# Antibody Fv substitutions against a Maridesulfovibrio CULT domain-containing protein

Target, a CULT domain-containing protein from Maridesulfovibrio: MNNLSHPTAMSLLKTARDTNSSVRNGLQDDSELNTSKYEQFIICKECEHKLTKPTFAIQVNDSHEHSFFNPHGYVFQLRCFSNASGCLTEGPPSSEFTWFSGYSWQITFCGKCFSHLGWKFTSDSNSFFGLIKDKIKNSAK

Starting Fv, with each chain numbered sequentially: VH: EVKLLESGGGLVKPGGSLKLSCTASGINLEKNLMSWVRQIPEKRLEWVASIKGEDNRNYPDSVAGRFTISRDNVRNILYLQMSSLRSEDTALYYCARLGSTDYWGQGTLVTVSS VL: DIVMTQAAFSNPVTLGTSASISCRSTKSHPIHLGVALLYWYLQKPGQSPQLLIYQLKYRASGVPNRFSSSGSGTDFTLRISRVEAEDVGVYYCAQQDGVRRTFGGGTKLEIK

The two are predicted to dock like this:
Amino acid sequence: MNNLSHPTAMSLLKTARDTNSSVRNGLQDDSELNTSKYEQFIICKECEHKLTKPTFAIQVNDSHEHSFFNPHGYVFQLRCFSNASGCLTEGPPSSEFTWFSGYSWQITFCGKCFSHLGWKFTSDSNSFFGLIKDKIKNSAK
Amino acid sequence: EVKLLESGGGLVKPGGSLKLSCTASGINLEKNLMSWVRQIPEKRLEWVASIKGEDNRNYPDSVAGRFTISRDNVRNILYLQMSSLRSEDTALYYCARLGSTDYWGQGTLVTVSS
Amino acid sequence: DIVMTQAAFSNPVTLGTSASISCRSTKSHPIHLGVALLYWYLQKPGQSPQLLIYQLKYRASGVPNRFSSSGSGTDFTLRISRVEAEDVGVYYCAQQDGVRRTFGGGTKLEIK
């Protein structure tokens, strides 16, 4: 399916089934935690650990940003990234109460300070990271 | 199979120093958040140090400035250098990897007594 | 700073019946989707602590399904159905705060 139907559709991912689609931006250098002092990073707000880069930002269901409620009334604002090599993911995949149909989720932490930063979402064909907006920031310069 | 084995505990006078070792097999200490956790016998557990990577070392206020965690990546050994020891540092010291899968050593006893 | 509070002893239970162990935290760490940064440990006599429950919800490898955990906000409960003699020991809750793990004082499970 992904080889013949929509090989390069970066803003839309649709399968032939009733699953949701996602957007993939597949470009990065080999060193995702690039040490170049001129590149911007998305960093952990708590400890400034490099988590991902703006070039890994994607749209899922036609949006980069999402707001979700949990059953207890807490609001999470997420930004979506195709890759987040500065993060650590733990626990088994779960589809319970998933915010992205067709995806299971795993809790995701900062790889340095272990602050809870969001979730990794995984489907049969791809994965992405939903990072909590107010726990991340752009690096200076 | 992961194994953690602590050593280096013993009797030391207040103000003294002691260096604990944790020999690890089946786990790469450099790639994991490794911790020292102490337990006063029959009492609570207290986290006292963690290390991950090169520069990520963390301590609670109760031991900050007196304890130093470090790691030998070639030998895969975790260390805890303790200085300015006090009687309240008397405890069983565990080497541990804490997470969704945890590993604990058997502990090494440190007794601080005059 | 986080303080985790547990009673030092459980209500005594008869073998084969249920036990509950309570834990209270001074700080709430709400994580959506049924998970929290709460952990349960058992320390059997003469042994190192062993992980029972991680992230509030999940049993560690090899832990029987008669162990379960629930709670929200600042109040958490470990439930042991069909208590067995091998369950004797001290139960600790702990909360993750970054790299730190803050442990409760432990609750000794008592058998009638």

All structures and outcomes here are computed predictions, and binding has not been measured.

## Trial 1

It would seem that changing heavy leucine 33 to glycine and light leucine 37 to valine leaves predicted affinity far lower. In the baseline, heavy Leu33 in CDR-H1 rests against target Phe114, and light Leu37 in CDR-L1 against target Phe109. The variant cannot be placed reliably on the target, possibly because both substitutions remove hydrophobic surface beside aromatic rings.

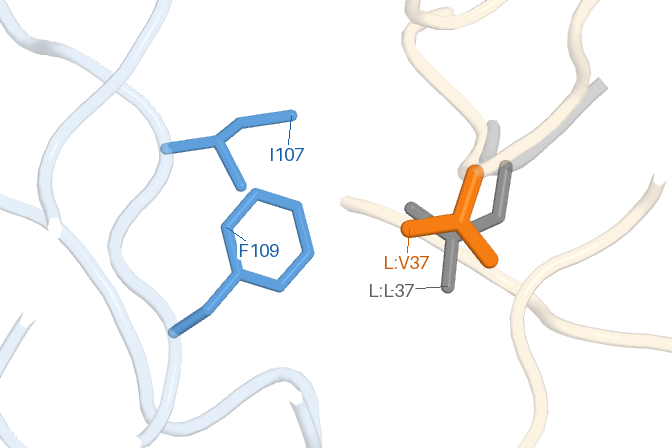
Light leucine 37 to valine near target Ile107 and Phe109, with the old side chain gray, the new one orange and target residues blue. Only one of the repeated predictions is pictured each time, with dashes for its possible hydrogen bonds; the text counts only contacts that most of the models share.

## Trial 2

With heavy serine 100 to arginine and light tyrosine 54 to arginine, the modelled interaction loses much of the baseline's strength. Heavy Ser100 in CDR-H3 grazes target Glu90 and Gly91, while the framework residue light Tyr54 lies against target Pro92. No dependable binding arrangement emerges for the variant. Despite the nearby glutamate, this patch may not accommodate long, charged side chains.

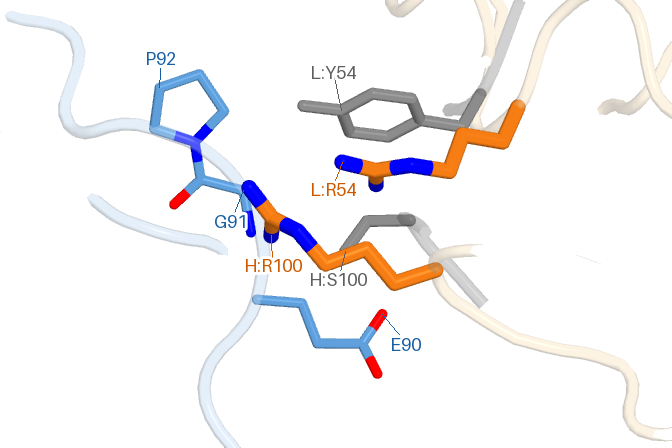
Light tyrosine 54 to arginine and heavy serine 100 to arginine, with target Glu90, Gly91 and Pro92.

## Trial 3

Here light isoleucine 31 to valine and light tyrosine 58 to phenylalanine raise predicted binding. Light Val31 gives up the isoleucine's contacts with target Ile107 and His116. In CDR-L2, light Phe58 shifts from target Pro92 to Trp105, which light Lys57 now also reaches. Removing the hydroxyl may favor packing against tryptophan, but other contacts disappear and the cause remains uncertain. This variant becomes the baseline.

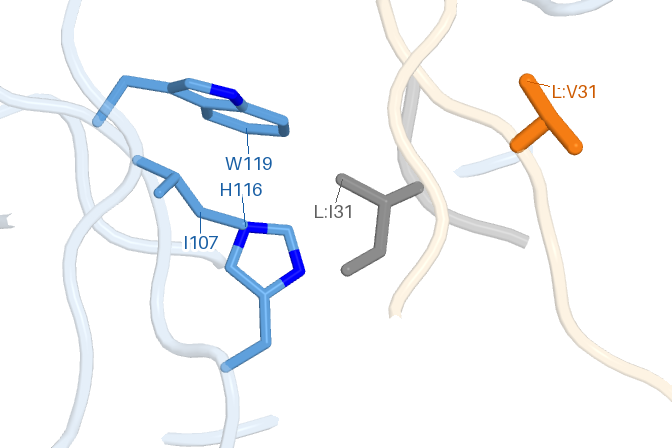
Light isoleucine 31 to valine, with target Ile107, His116 and Trp119.

## Trial 4

Changing heavy glycine 99 to lysine and light lysine 57 to arginine appears to leave computed affinity about where it was. Heavy Lys99 lies against target Glu90, which the glycine only brushed, but forms no salt bridge. Light Arg57 preserves the salt bridge to target Glu96 while losing Trp105, suggesting that either positive side chain serves. The baseline stands.

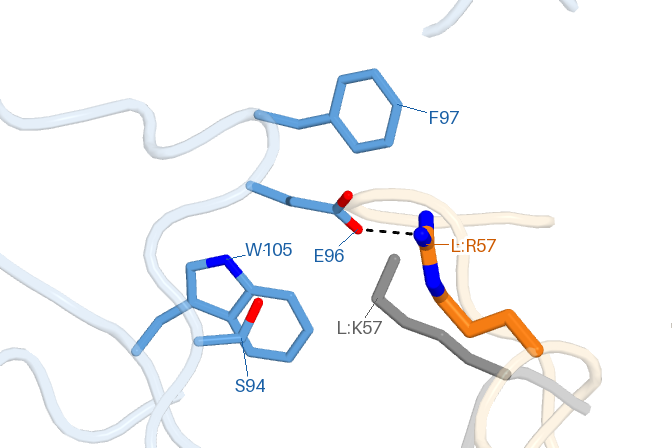
Light lysine 57 to arginine, with target Ser94, Glu96, Phe97 and Trp105.

## Trial 5

The variant with heavy leucine 33 to tyrosine and light leucine 33 to proline loses predicted strength against the baseline. Heavy Tyr33 keeps target Phe114 and adds hydrogen bonds to the backbone of Gly111 and Lys112. Light Leu33 in CDR-L1 had nestled among target Phe97, Trp99, Trp105 and Trp119, whereas proline reaches only Pro71 and Phe97. Losing the tryptophans plausibly outweighs the new hydrogen bonds.

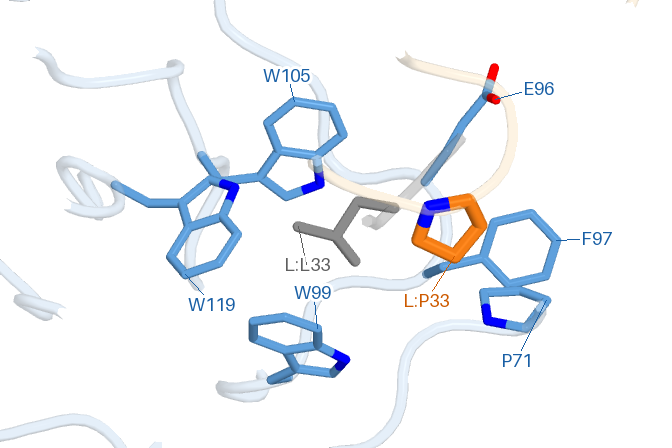
Light leucine 33 to proline, with target Pro71, Phe97, Trp99, Trp105 and Trp119.

## Trial 6

Together, heavy serine 100 to tryptophan and light valine 35 to proline lower predicted binding. Heavy Trp100 covers target Glu90, Gly91 and Pro92 but lacks the backbone hydrogen bond to Glu90 seen with serine in this baseline. Light Pro35 loses the valine's contact with target Trp105, and light His32 leaves target Trp119. Either crowding in CDR-H3 or a distorted CDR-L1 could be responsible.

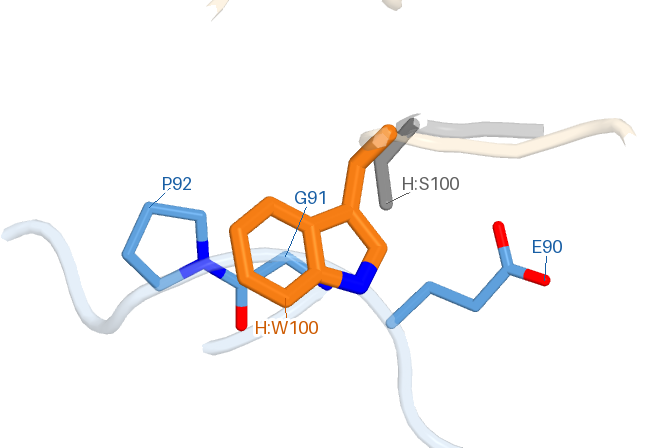
Heavy serine 100 to tryptophan, with target Glu90, Gly91 and Pro92.

## Trial 7

It would seem that light leucine 33 to proline with light valine 99 to threonine leaves modelled affinity lower. Light Thr99 in CDR-L3 retains the valine's contact with target Phe114, although it is more polar. Light Pro33 again gives up target Trp99, Trp105 and Trp119. The repeated decline with a different partner points toward the proline, without isolating it.

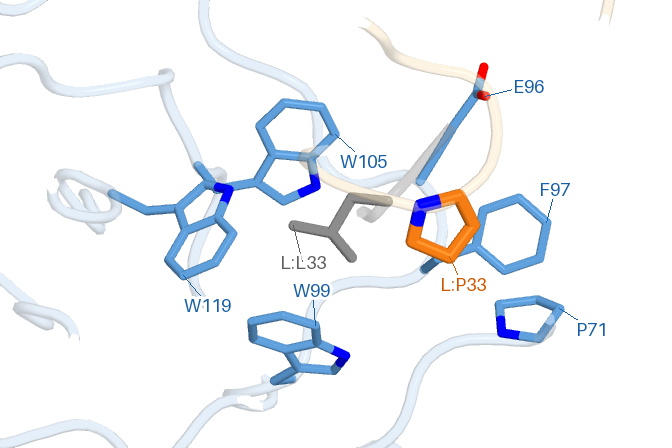
Light leucine 33 to proline, with target Pro71 and the aromatic residues Phe97, Trp99, Trp105 and Trp119.

## Trial 8

With light tyrosine 54 to glutamine and light phenylalanine 58 to glycine, the computed interaction loses strength against the baseline. Light Gln54 only skims target Gly91 and Pro92, where the tyrosine lay against the proline. Light Gly58 has no side chain to meet target Trp105. The broad faces of the original rings probably suit these nonpolar surfaces better.

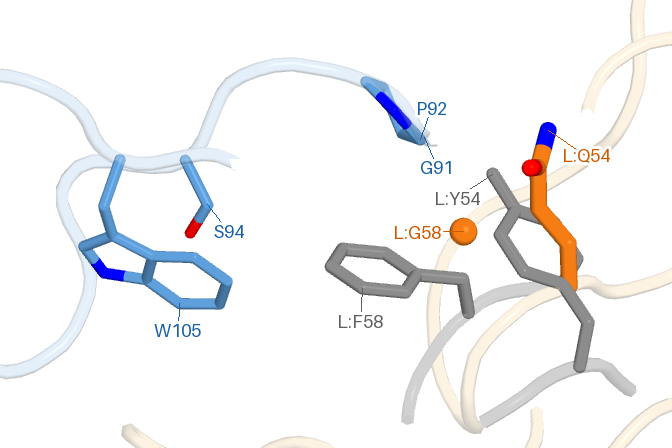
Light tyrosine 54 to glutamine and light phenylalanine 58 to glycine, with target Gly91, Pro92, Ser94 and Trp105.

## Trial 9

Here heavy leucine 33 to isoleucine and light leucine 33 to glycine lower predicted binding. Heavy Ile33 still meets target Phe114, but light Gly33 largely vacates the aromatic cluster that leucine filled. Light His32 picks up target Trp99 and Trp105 while losing Phe76, and light Phe58 loses target Trp105. This rearrangement apparently cannot replace the leucine.

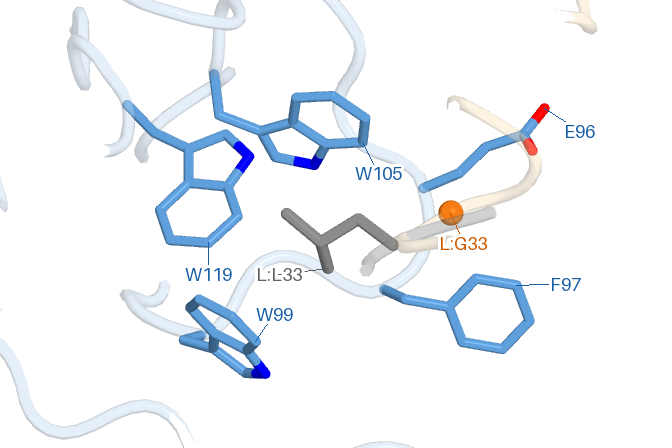
Light leucine 33 to glycine, with target Phe97, Trp99, Trp105 and Trp119.

## Trial 10

Changing heavy serine 100 to methionine and light phenylalanine 58 to isoleucine appears to leave predicted affinity lower. Heavy Met100 lies along target Glu90 and Gly91 without the backbone hydrogen bond. Light Ile58 contacts target Pro92 in place of Trp105. As in trial 8, replacing the phenylalanine costs the tryptophan contact, although the bulkier heavy residue may also contribute.

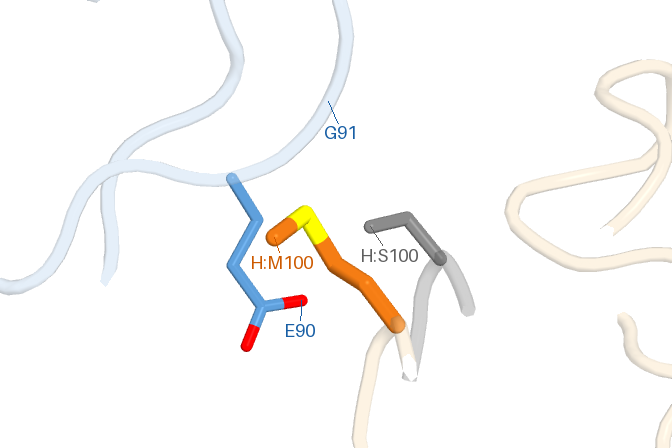
Heavy serine 100 to methionine, with target Glu90 and Gly91.

## Trial 11

The variant with light proline 30 to isoleucine and light histidine 32 to isoleucine gains predicted strength over the baseline. Light Ile30 meets target Tyr74, where proline had no lasting contact in that baseline. Light Ile32 keeps the histidine's contacts with target Phe76 and Trp119 and adds Trp99. Branched hydrophobic side chains plausibly complement this aromatic surface, and both substitutions are carried forward.

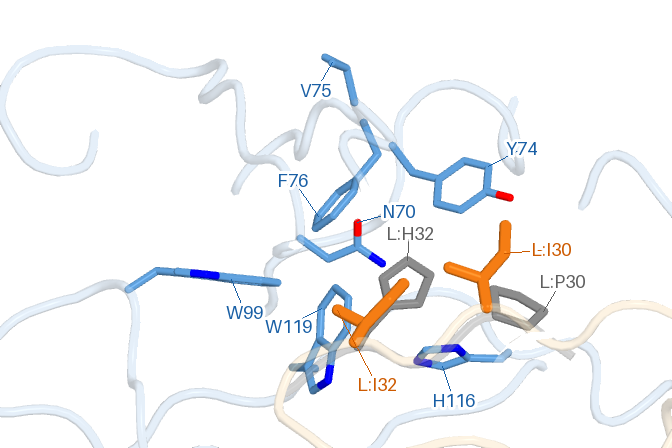
Light proline 30 to isoleucine and light histidine 32 to isoleucine, with target Tyr74, Phe76, Trp99 and Trp119.

## Trial 12

In CDR-H2, heavy lysine 52 to threonine and heavy asparagine 56 to tyrosine raise modelled binding. Heavy Thr52 keeps target Phe114 and takes over the asparagine's role of hydrogen bonding to the target Lys112 backbone. Heavy Tyr56 lies against target Lys112 and Cys113, while heavy Glu54 newly reaches target His49 and Lys112. Broader packing and less positive charge near the target lysine may explain the gain. This variant becomes the baseline.

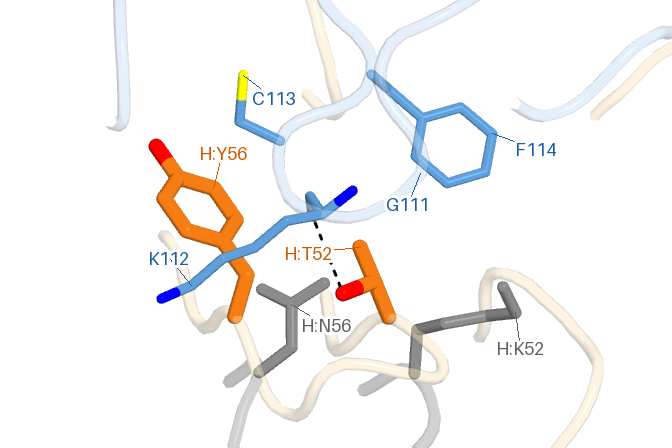
Heavy lysine 52 to threonine and heavy asparagine 56 to tyrosine, with target Gly111, Lys112, Cys113 and Phe114.

## Trial 13

It would seem that light isoleucine 32 to histidine with light lysine 57 to arginine leaves predicted affinity essentially unchanged. Light His32 keeps target Phe76, Trp99 and Trp119 and adds Asn70, while light Arg57 maintains the salt bridge to target Glu96. The main contacts survive, and the baseline is retained.

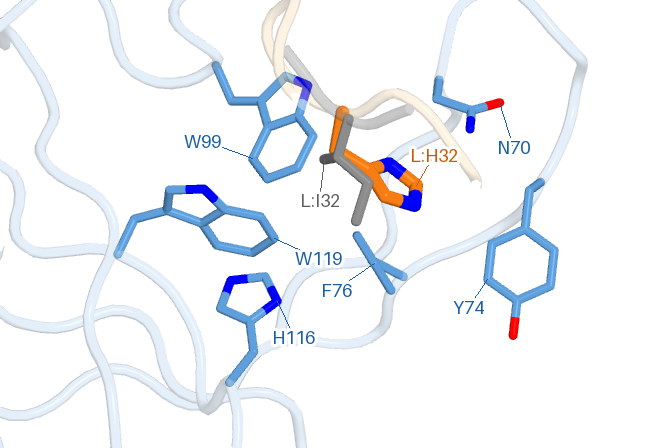
Light isoleucine 32 to histidine, with target Asn70, Phe76, Trp99 and Trp119.

## Trial 14

With heavy serine 100 to alanine and light isoleucine 32 to histidine, the modelled interaction roughly keeps the baseline's strength. Heavy Ala100 forms a backbone hydrogen bond to target Glu90, which serine only grazed in this baseline. Light His32 retains only target Trp119. Histidine's repeated tolerance hints that light Ile30 mattered more in trial 11, though it is never tested alone. Neither substitution is kept.

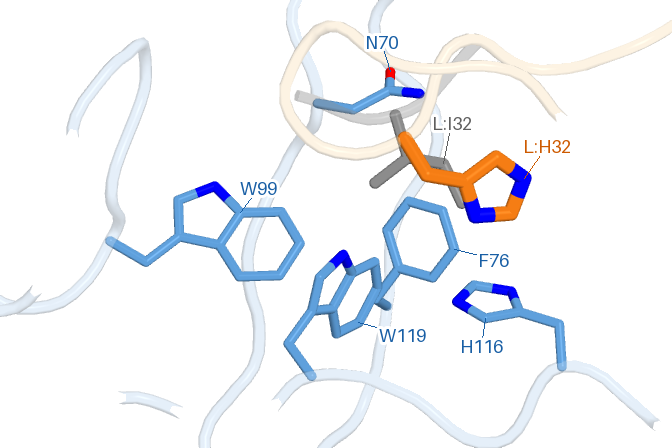
Light isoleucine 32 to histidine, with target Phe76, Trp99, His116 and Trp119.

## Final design and target preferences

The best design combines the substitutions from trials 3, 11 and 12. Its predicted binding is far stronger than that of the starting Fv, and its interface is modelled with confidence.

Final Fv: VH: EVKLLESGGGLVKPGGSLKLSCTASGINLEKNLMSWVRQIPEKRLEWVASITGEDYRNYPDSVAGRFTISRDNVRNILYLQMSSLRSEDTALYYCARLGSTDYWGQGTLVTVSS VL: DIVMTQAAFSNPVTLGTSASISCRSTKSHIVILGVALLYWYLQKPGQSPQLLIYQLKFRASGVPNRFSSSGSGTDFTLRISRVEAEDVGVYYCAQQDGVRRTFGGGTKLEIK

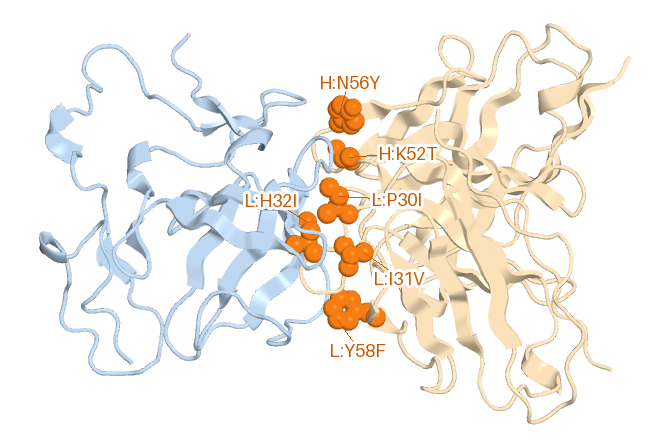
The final complex, with the target pale blue, the binder pale orange and side chains that differ from the start shown as orange spheres.

Because substitutions come in pairs, preferences at single positions are inferences. The predictions favor hydrophobic CDR-L1 side chains against the target's aromatic surface: light Leu33 among target Phe97, Trp99, Trp105 and Trp119, light Ile30 at target Tyr74, light Val35 at target Trp105 and light Leu37 at target Phe109. Light position 32 accepts isoleucine or histidine. Aromatic rings are favored at light 54 and 58, facing target Pro92 and Trp105 respectively, as is a positive charge at light 57 opposite target Glu96.

Along the target loop from Lys112 to Phe114, the predictions favor heavy Thr52 for its hydrogen bond to the backbone, with heavy Tyr56, heavy Leu33 and light Val99 supplying packing. They favor serine or alanine at heavy 100, beside target Glu90. They disfavor bulky residues there, proline or glycine at light 33, proline at light 35, and loss of the rings at light 54 and 58.